# Design review: an antibody Fv against an HxlR-type protein

The target is the HTH hxlR-type domain-containing protein from Levilactobacillus brevis.

Target sequence: MEPTIHGLQEIQALISSPVQWQVLLQLSEYPVTTRDLRQRVTSGCLPWALLRLWQHQLIWRRADEQWALTATGATLRPILQAIQTCTDQKGGTNS

Starting Fv, numbered sequentially along each chain: VH: QVQLVQSGAEVKKPGASVKVSCKASGYTFTYYLIHWVRQAPGQGLEWMGYISPRTGSTKYNEKFKGKATMTSDTSASTAYMELSSLRSDDTAVYYCAREDYFTGLYLAYWGQGTTVTVSS VL: DIVMTQSPSTLSASVGDRVTITCKASQSINNNLAWYQQKPGKAPKLLISDASSLQSGVPSRFSGSGSGTEFTLTISSLQPDDFATYFCQQFNSDTITFGQGTKLEIK

Computed backbone of the complex, before any changes:
Amino acid sequence: MEPTIHGLQEIQALISSPVQWQVLLQLSEYPVTTRDLRQRVTSGCLPWALLRLWQHQLIWRRADEQWALTATGATLRPILQAIQTCTDQKGGTNS
Amino acid sequence: QVQLVQSGAEVKKPGASVKVSCKASGYTFTYYLIHWVRQAPGQGLEWMGYISPRTGSTKYNEKFKGKATMTSDTSASTAYMELSSLRSDDTAVYYCAREDYFTGLYLAYWGQGTTVTVSS
Amino acid sequence: DIVMTQSPSTLSASVGDRVTITCKASQSINNNLAWYQQKPGKAPKLLISDASSLQSGVPSRFSGSGSGTEFTLTISSLQPDDFATYFCQQFNSDTITFGQGTKLEIK
């Protein structure tokens, strides 16, 4: 996705909450069960985040009962990697 | 490095069973599906099904339901495929293969194959 | 039950030739198609995913195209290392079907 104002506006419309981003980060490298997501994303908003990401066709439930990125969701992987890099660098300095 | 190493060649009589193993290394075994594919001598590839090591769920090609049983042992990072009631037309090379999460249900990593020969 | 039909079954060509192999699906599979190369006695090697995406390390002389029901694998300038059998593969759910294969023989 090219870095344009239209691209940024589309992403903001699809992914409007931090819990949605946390779910996408957990799915960036491999599929994850709902149970494992609950352990890693400890938010009461998790069911809503899963529903919204699913409605926007960014994630899907595989037949083996794991959540995974769709082809569309996978186009966000460069952004997810950048977020992880920034979070890793900032996490040590933010108290 | 992702590696799938299969058990050695087997020679069996009709009516016997065989259990082929596929040991995975170079990645976390429970993250990805393991598929099984057969190739009869001089013939093409036939998808047999998959197992999810994470959840234990399986999907079988209709042709192999009742013939093949797929299992896994997460502590050994090993997938198994058992063929029952062997017949001469079960003679084939059997491959295990791992999915690639980012390219869909495509088989990016393959074992070396296990030759199963059924002869009377 | 999606049937994948490859043509031709056998193809003879010379080094340097442009080679095209086709794969036809019995119903639309969008772009959910892969191409594999298999040399005698070895496991298949994934060449192309999503109809046209080259796998890492695959020479640029290989290309894939098509969508829906009709797909092609093209080798723009055949090399001796390209002698092999080629398979297409679809998925349209959590199941997989292979084409019957095309044996590429180098003259």

All structures and binding outcomes here are computed predictions, not measurements.

## Heavy CDR-H3 and CDR-H1

Round 1 makes the replacement heavy Y101G in CDR-H3. The tyrosine hydrogen-bonds to the backbone of target L27 and L69 and rests against target E29, Y30, P31, A68 and L69. The variant underperforms the starting design in silico, and no reliable bound structure emerges. Glycine has no side chain to fill this site or reach those backbone groups, which probably accounts for the loss.

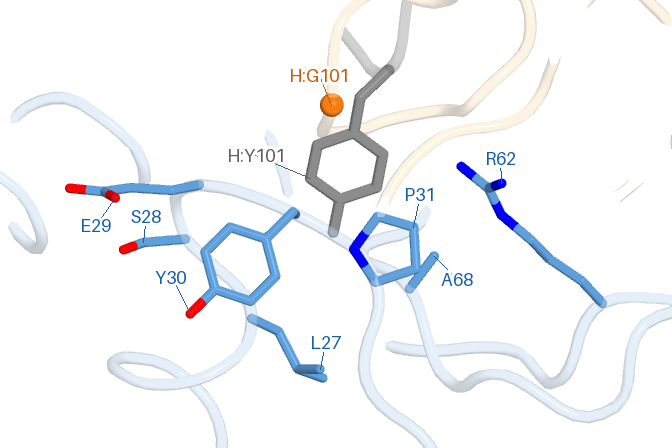
Heavy Y101G beside target L27, E29, Y30, P31 and A68, with the old side chain in gray, the new residue in orange and target residues in blue. Dashes in these pictures mark polar contacts in a single prediction; the discussion ignores those that don't recur across predictions.

Round 2 returns to the starting design with heavy Y31D, replacing a CDR-H1 tyrosine that leans on target Y30. Predicted affinity is lower. The variant's position on the target is uncertain, but a short, charged aspartate is likely a poor substitute for a broad ring against an aromatic neighbour.

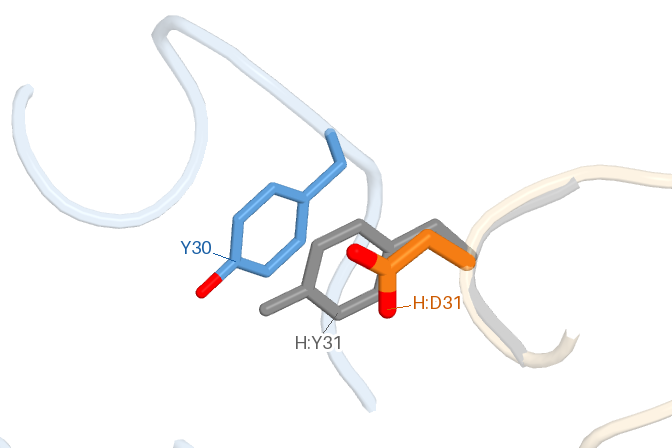
Heavy Y31D next to target Y30.

In round 3 the replacement is heavy Y32P. This tyrosine also touches target Y30, and it hydrogen-bonds to the backbone of target E29. The result is a poorer predicted binder, with no dependable model of the complex. Proline offers neither an aromatic ring nor a hydrogen-bond donor, and its constrained backbone may also distort the loop.

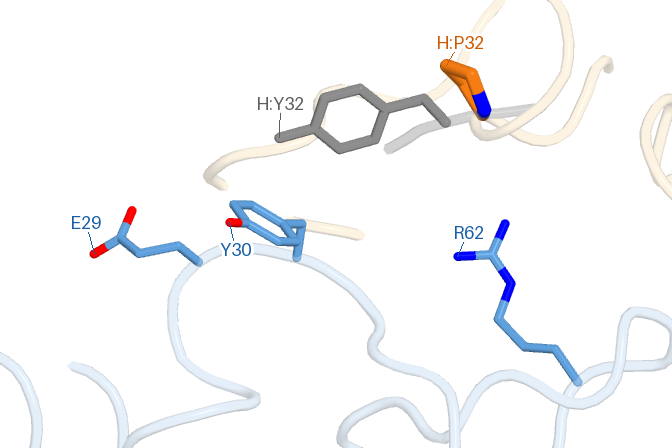
Heavy Y32P with target E29, Y30 and R62.

Round 4 tries heavy Y31L, putting a branched, nonpolar side chain where the ring meets target Y30. Predicted affinity decreases, so the starting design remains the running best. The binding mode is unresolved. Since aspartate and leucine both fall short, the position seems to depend on tyrosine's flat shape or reach, which hydrophobicity alone does not supply.

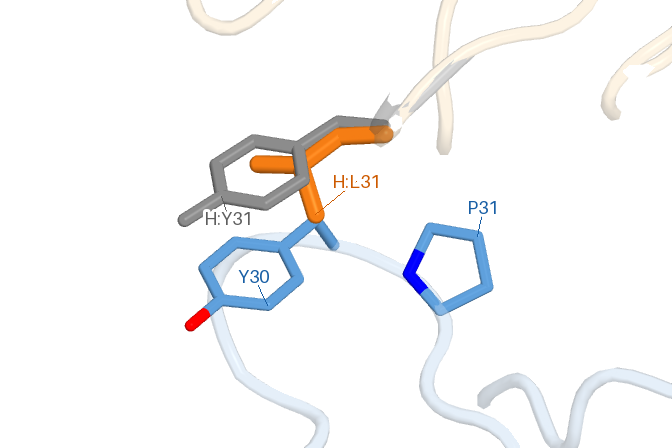
Heavy Y31L, laid onto the earlier design's pose, near target Y30 and P31.

Round 5 introduces heavy F102I in CDR-H3, where the phenylalanine lies against R77 in a target helix. The variant outperforms the starting design in silico by a wide margin and becomes the running best. Isoleucine only grazes target R77, while the neighbouring heavy Y101 gains packing against target L27. The benefit may therefore be indirect: a more compact nonpolar residue could let the loop seat its tyrosine more snugly.

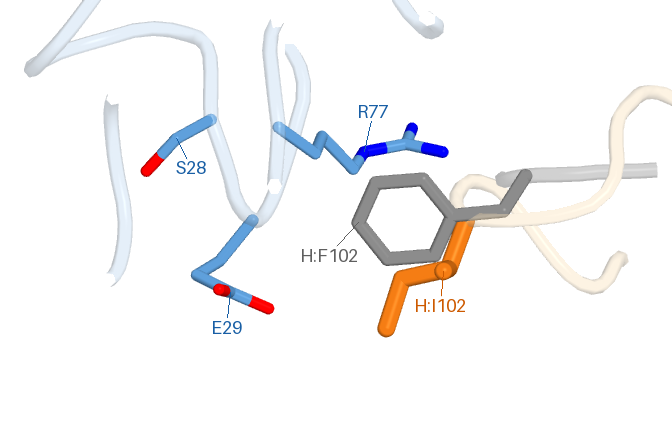
Heavy F102I with target S28, E29 and R77.

With heavy I102 carried forward, round 6 tests heavy Y101W. The tyrosine now packs against target L27, E29, Y30, P31 and A68 and keeps its hydrogen bonds to the backbone of target L27 and L69. Predicted affinity is far lower, and the Fv cannot be placed with confidence. Tryptophan is aromatic, but its larger ring system and differently placed donor probably cannot reproduce the tyrosine's fit.

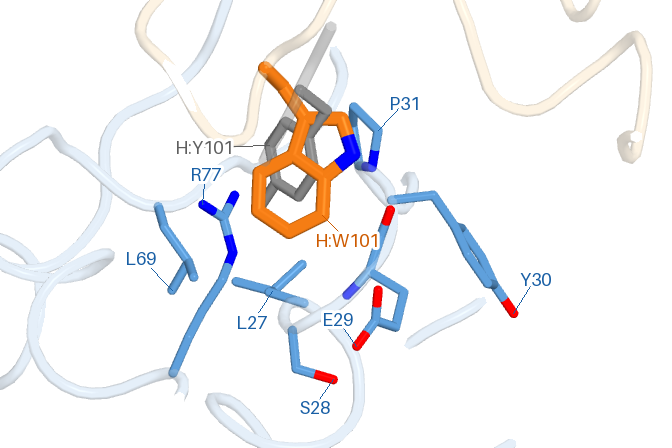
Heavy Y101W, superimposed on the earlier design's pose, among target L27, E29, Y30, P31 and L69.

## Light CDR-L3 and heavy CDR-H1, near target W60 to D64

Round 7 makes light S93D in CDR-L3, at a serine that just brushes target W60. Predicted affinity is essentially unchanged, and the replacement is not kept. Aspartate makes the same marginal contact, which suggests that a negative charge at this edge finds neither a partner nor an obstacle.

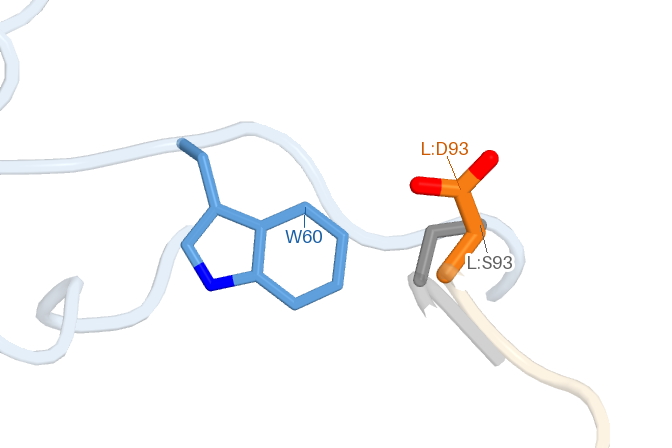
Light S93D beside target W60.

Round 8 turns to heavy L33Y in CDR-H1, where leucine sits against target R62 and D64. The variant is far inferior to the running best by the score and yields no trustworthy bound arrangement. The longer, rigid tyrosine may crowd a region where target R62 forms a salt bridge with heavy E99 and target D64 hydrogen-bonds with CDR-H2.

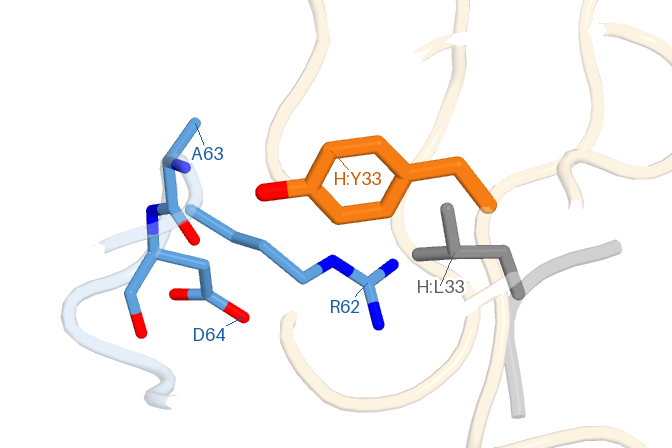
Heavy L33Y with target R62, A63 and D64.

## Heavy CDR-H3 and CDR-H2

Round 9 applies heavy I102D to the isoleucine that lightly touches target R77. Predicted affinity decreases sharply. Although aspartate could in principle pair with that arginine, there is no reliable structure to support such a bridge. Of the residues tried here, the compact nonpolar one fares best, perhaps because a carboxylate is costly to strip of water and phenylalanine is too bulky.

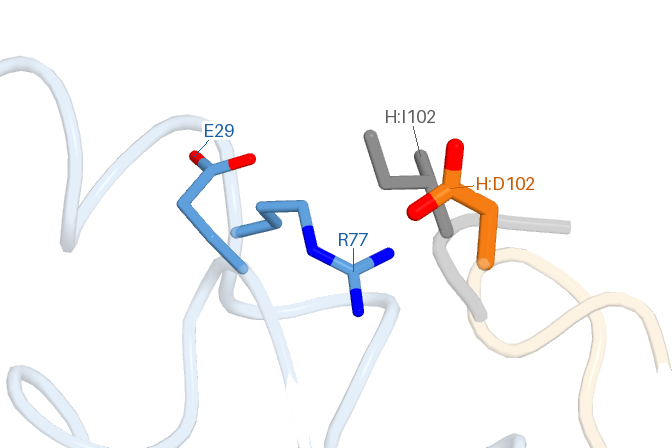
Heavy I102D near target E29 and R77.

In round 10, heavy T55S alters a CDR-H2 threonine that hydrogen-bonds to the backbone of target D64 and contacts target Q66. This is a much poorer predicted binder, and its placement is uncertain. Serine keeps the hydroxyl but lacks the methyl group, so threonine's branch plausibly supplies packing or holds the hydroxyl in a useful orientation.

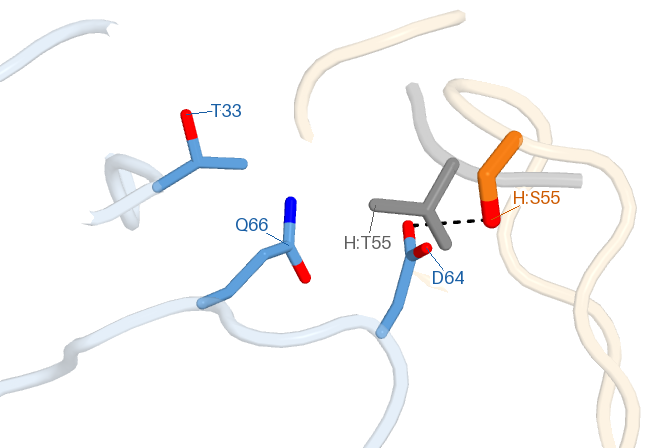
Heavy T55S with target T33, D64 and Q66.

Round 11 makes heavy Y101E, exchanging the tyrosine that links the backbones of target L27 and L69 and lies along target E29 to P31. The variant underperforms the running best heavily in silico, with no well-defined complex. Charged glutamate lacks the ring and cannot donate a side-chain hydrogen bond, and it may also be repelled by target E29.

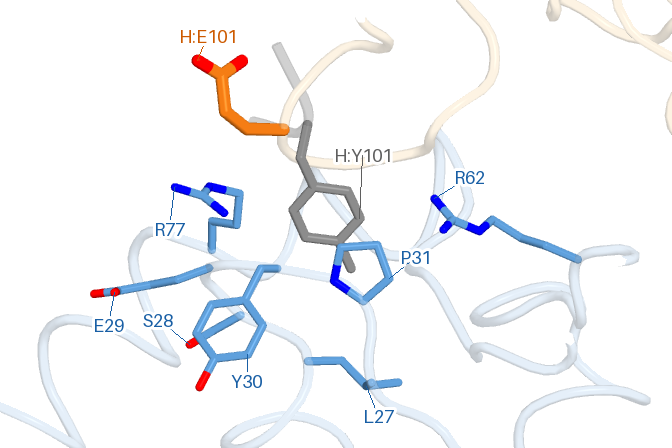
Heavy Y101E among target L27, E29, Y30 and P31.

Round 12 tests heavy S57Y in CDR-H2, where serine touches target D64. Predicted affinity increases, and heavy Y57 joins heavy I102 in the running best. The tyrosine covers target A63 as well as D64, although heavy T55 loses its packing against target Q66. Broader coverage of this target loop by the ring appears to outweigh that loss.

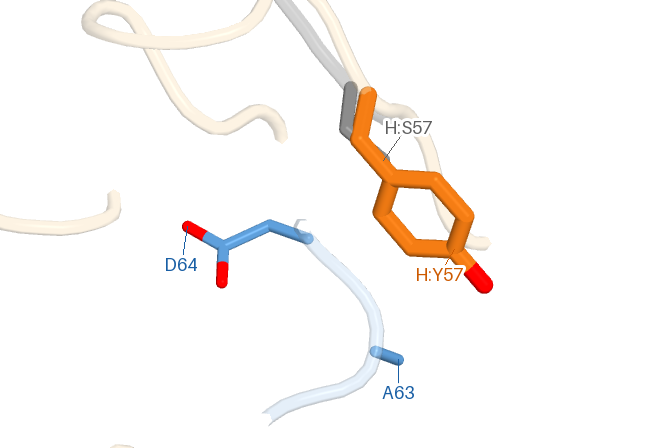
Heavy S57Y beside target A63 and D64.

Round 13 makes heavy Y101F, removing only the hydroxyl from the residue that bonds to the backbone of target L27 and L69 and nestles against the target E29 to P31 loop. Predicted affinity is much lower, and no binding mode is assigned with confidence. Because the ring is retained, this comparison points to the hydroxyl, and presumably its hydrogen bonds, as central to the tyrosine's role.

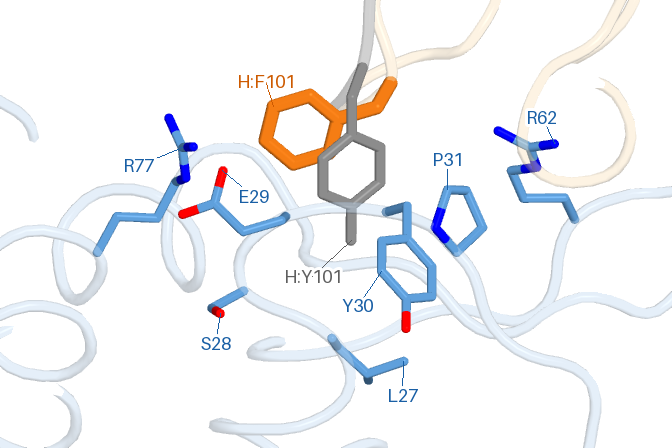
Heavy Y101F with target L27, S28, E29, Y30 and P31.

## Light CDR-L3 and heavy CDR-H3

Round 14 introduces light S93F. In the running best, this serine has no persistent contact with the target. The variant is superior by the score and is carried forward. Phenylalanine makes no lasting contact either, although heavy T55 regains its packing against target Q66. An indirect effect on loop positioning is possible, but the contacts at light 93 do not explain the gain.

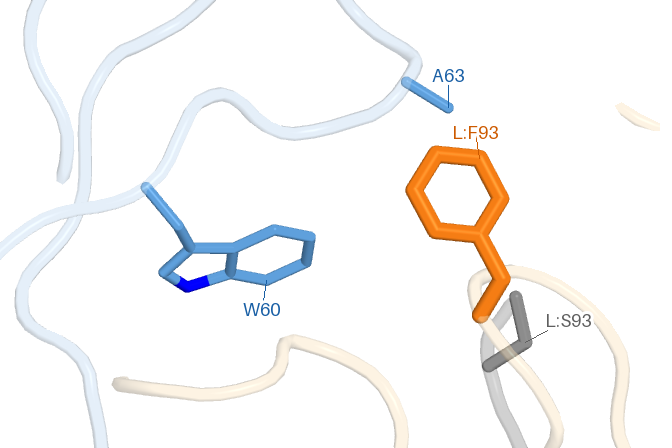
Light S93F with target W60 and A63.

Round 15 repeats heavy Y101F, now alongside light F93. The tyrosine still hydrogen-bonds to the backbone of target L27 and L69 and packs against target L27, E29, Y30, P31 and A68. The variant is a far poorer predicted binder than the running best. This time the contacts can be read: phenylalanine touches target E29 and R77, the backbone hydrogen bonds are gone, and heavy T55 loses its contact with target Q66. Without the hydroxyl as a tether, the ring seems to slip from its site, with effects that may extend to CDR-H2.

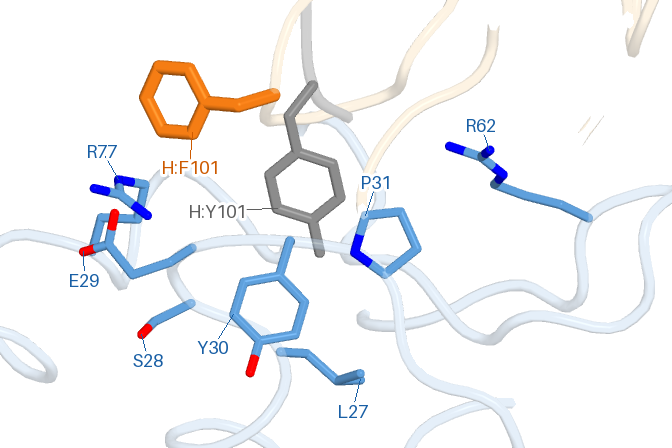
Heavy Y101F near target L27, E29, Y30, P31 and R77.

## The complex as a whole

The best design overall comes from round 14 and carries heavy F102I, heavy S57Y and light S93F. Its predicted affinity is far higher than that of the starting design, and its interface is modelled with confidence. In this model heavy I102 rests against target L69, T70 and A74, consistent with a preference for a nonpolar side chain there.

Final design: VH: QVQLVQSGAEVKKPGASVKVSCKASGYTFTYYLIHWVRQAPGQGLEWMGYISPRTGYTKYNEKFKGKATMTSDTSASTAYMELSSLRSDDTAVYYCAREDYITGLYLAYWGQGTTVTVSS VL: DIVMTQSPSTLSASVGDRVTITCKASQSINNNLAWYQQKPGKAPKLLISDASSLQSGVPSRFSGSGSGTEFTLTISSLQPDDFATYFCQQFNFDTITFGQGTKLEIK

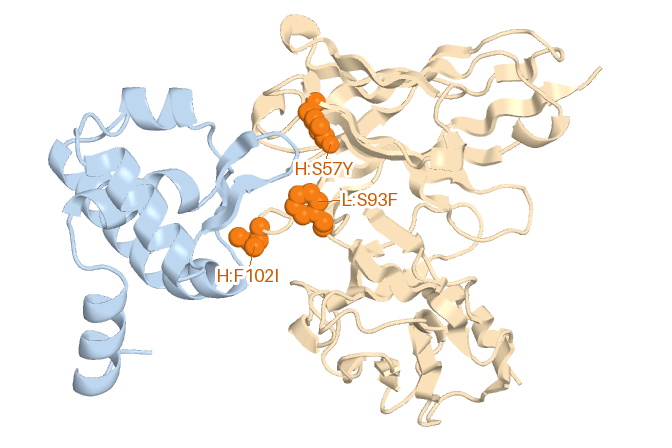
The whole final complex, with the target in pale blue, the binder in pale orange and the side chains that differ from the start as orange spheres.

## What this target wants from a binder

Above all, the predictions favor tyrosine at heavy 101, where it packs along target L27 and E29 to P31 and hydrogen-bonds to the backbone of target L27 and L69. Beside it, they favor a compact nonpolar residue, isoleucine, at heavy 102. Tyrosines at heavy 31 and 32 complete this side of the interface by meeting target Y30.

Around target R62 to Q66, the preferred residues are leucine over tyrosine at heavy 33, threonine at heavy 55 and tyrosine at heavy 57. Phenylalanine is favored at light 93, for reasons that remain unclear. The final model also has salt bridges from heavy R54 to target D36 and from heavy E99 to target R62, a hydrogen bond from heavy S52 to target D64, and packing of light D94 against target A63, though no round tests their importance.

The predictions argue against glycine, glutamate, tryptophan or phenylalanine at heavy 101, aspartate or phenylalanine at heavy 102, aspartate or leucine at heavy 31, and proline at heavy 32. Conservative-looking replacements at hydrogen-bonding positions deserve particular caution: removing just the hydroxyl of heavy Y101 or the methyl of heavy T55 greatly lowers predicted affinity.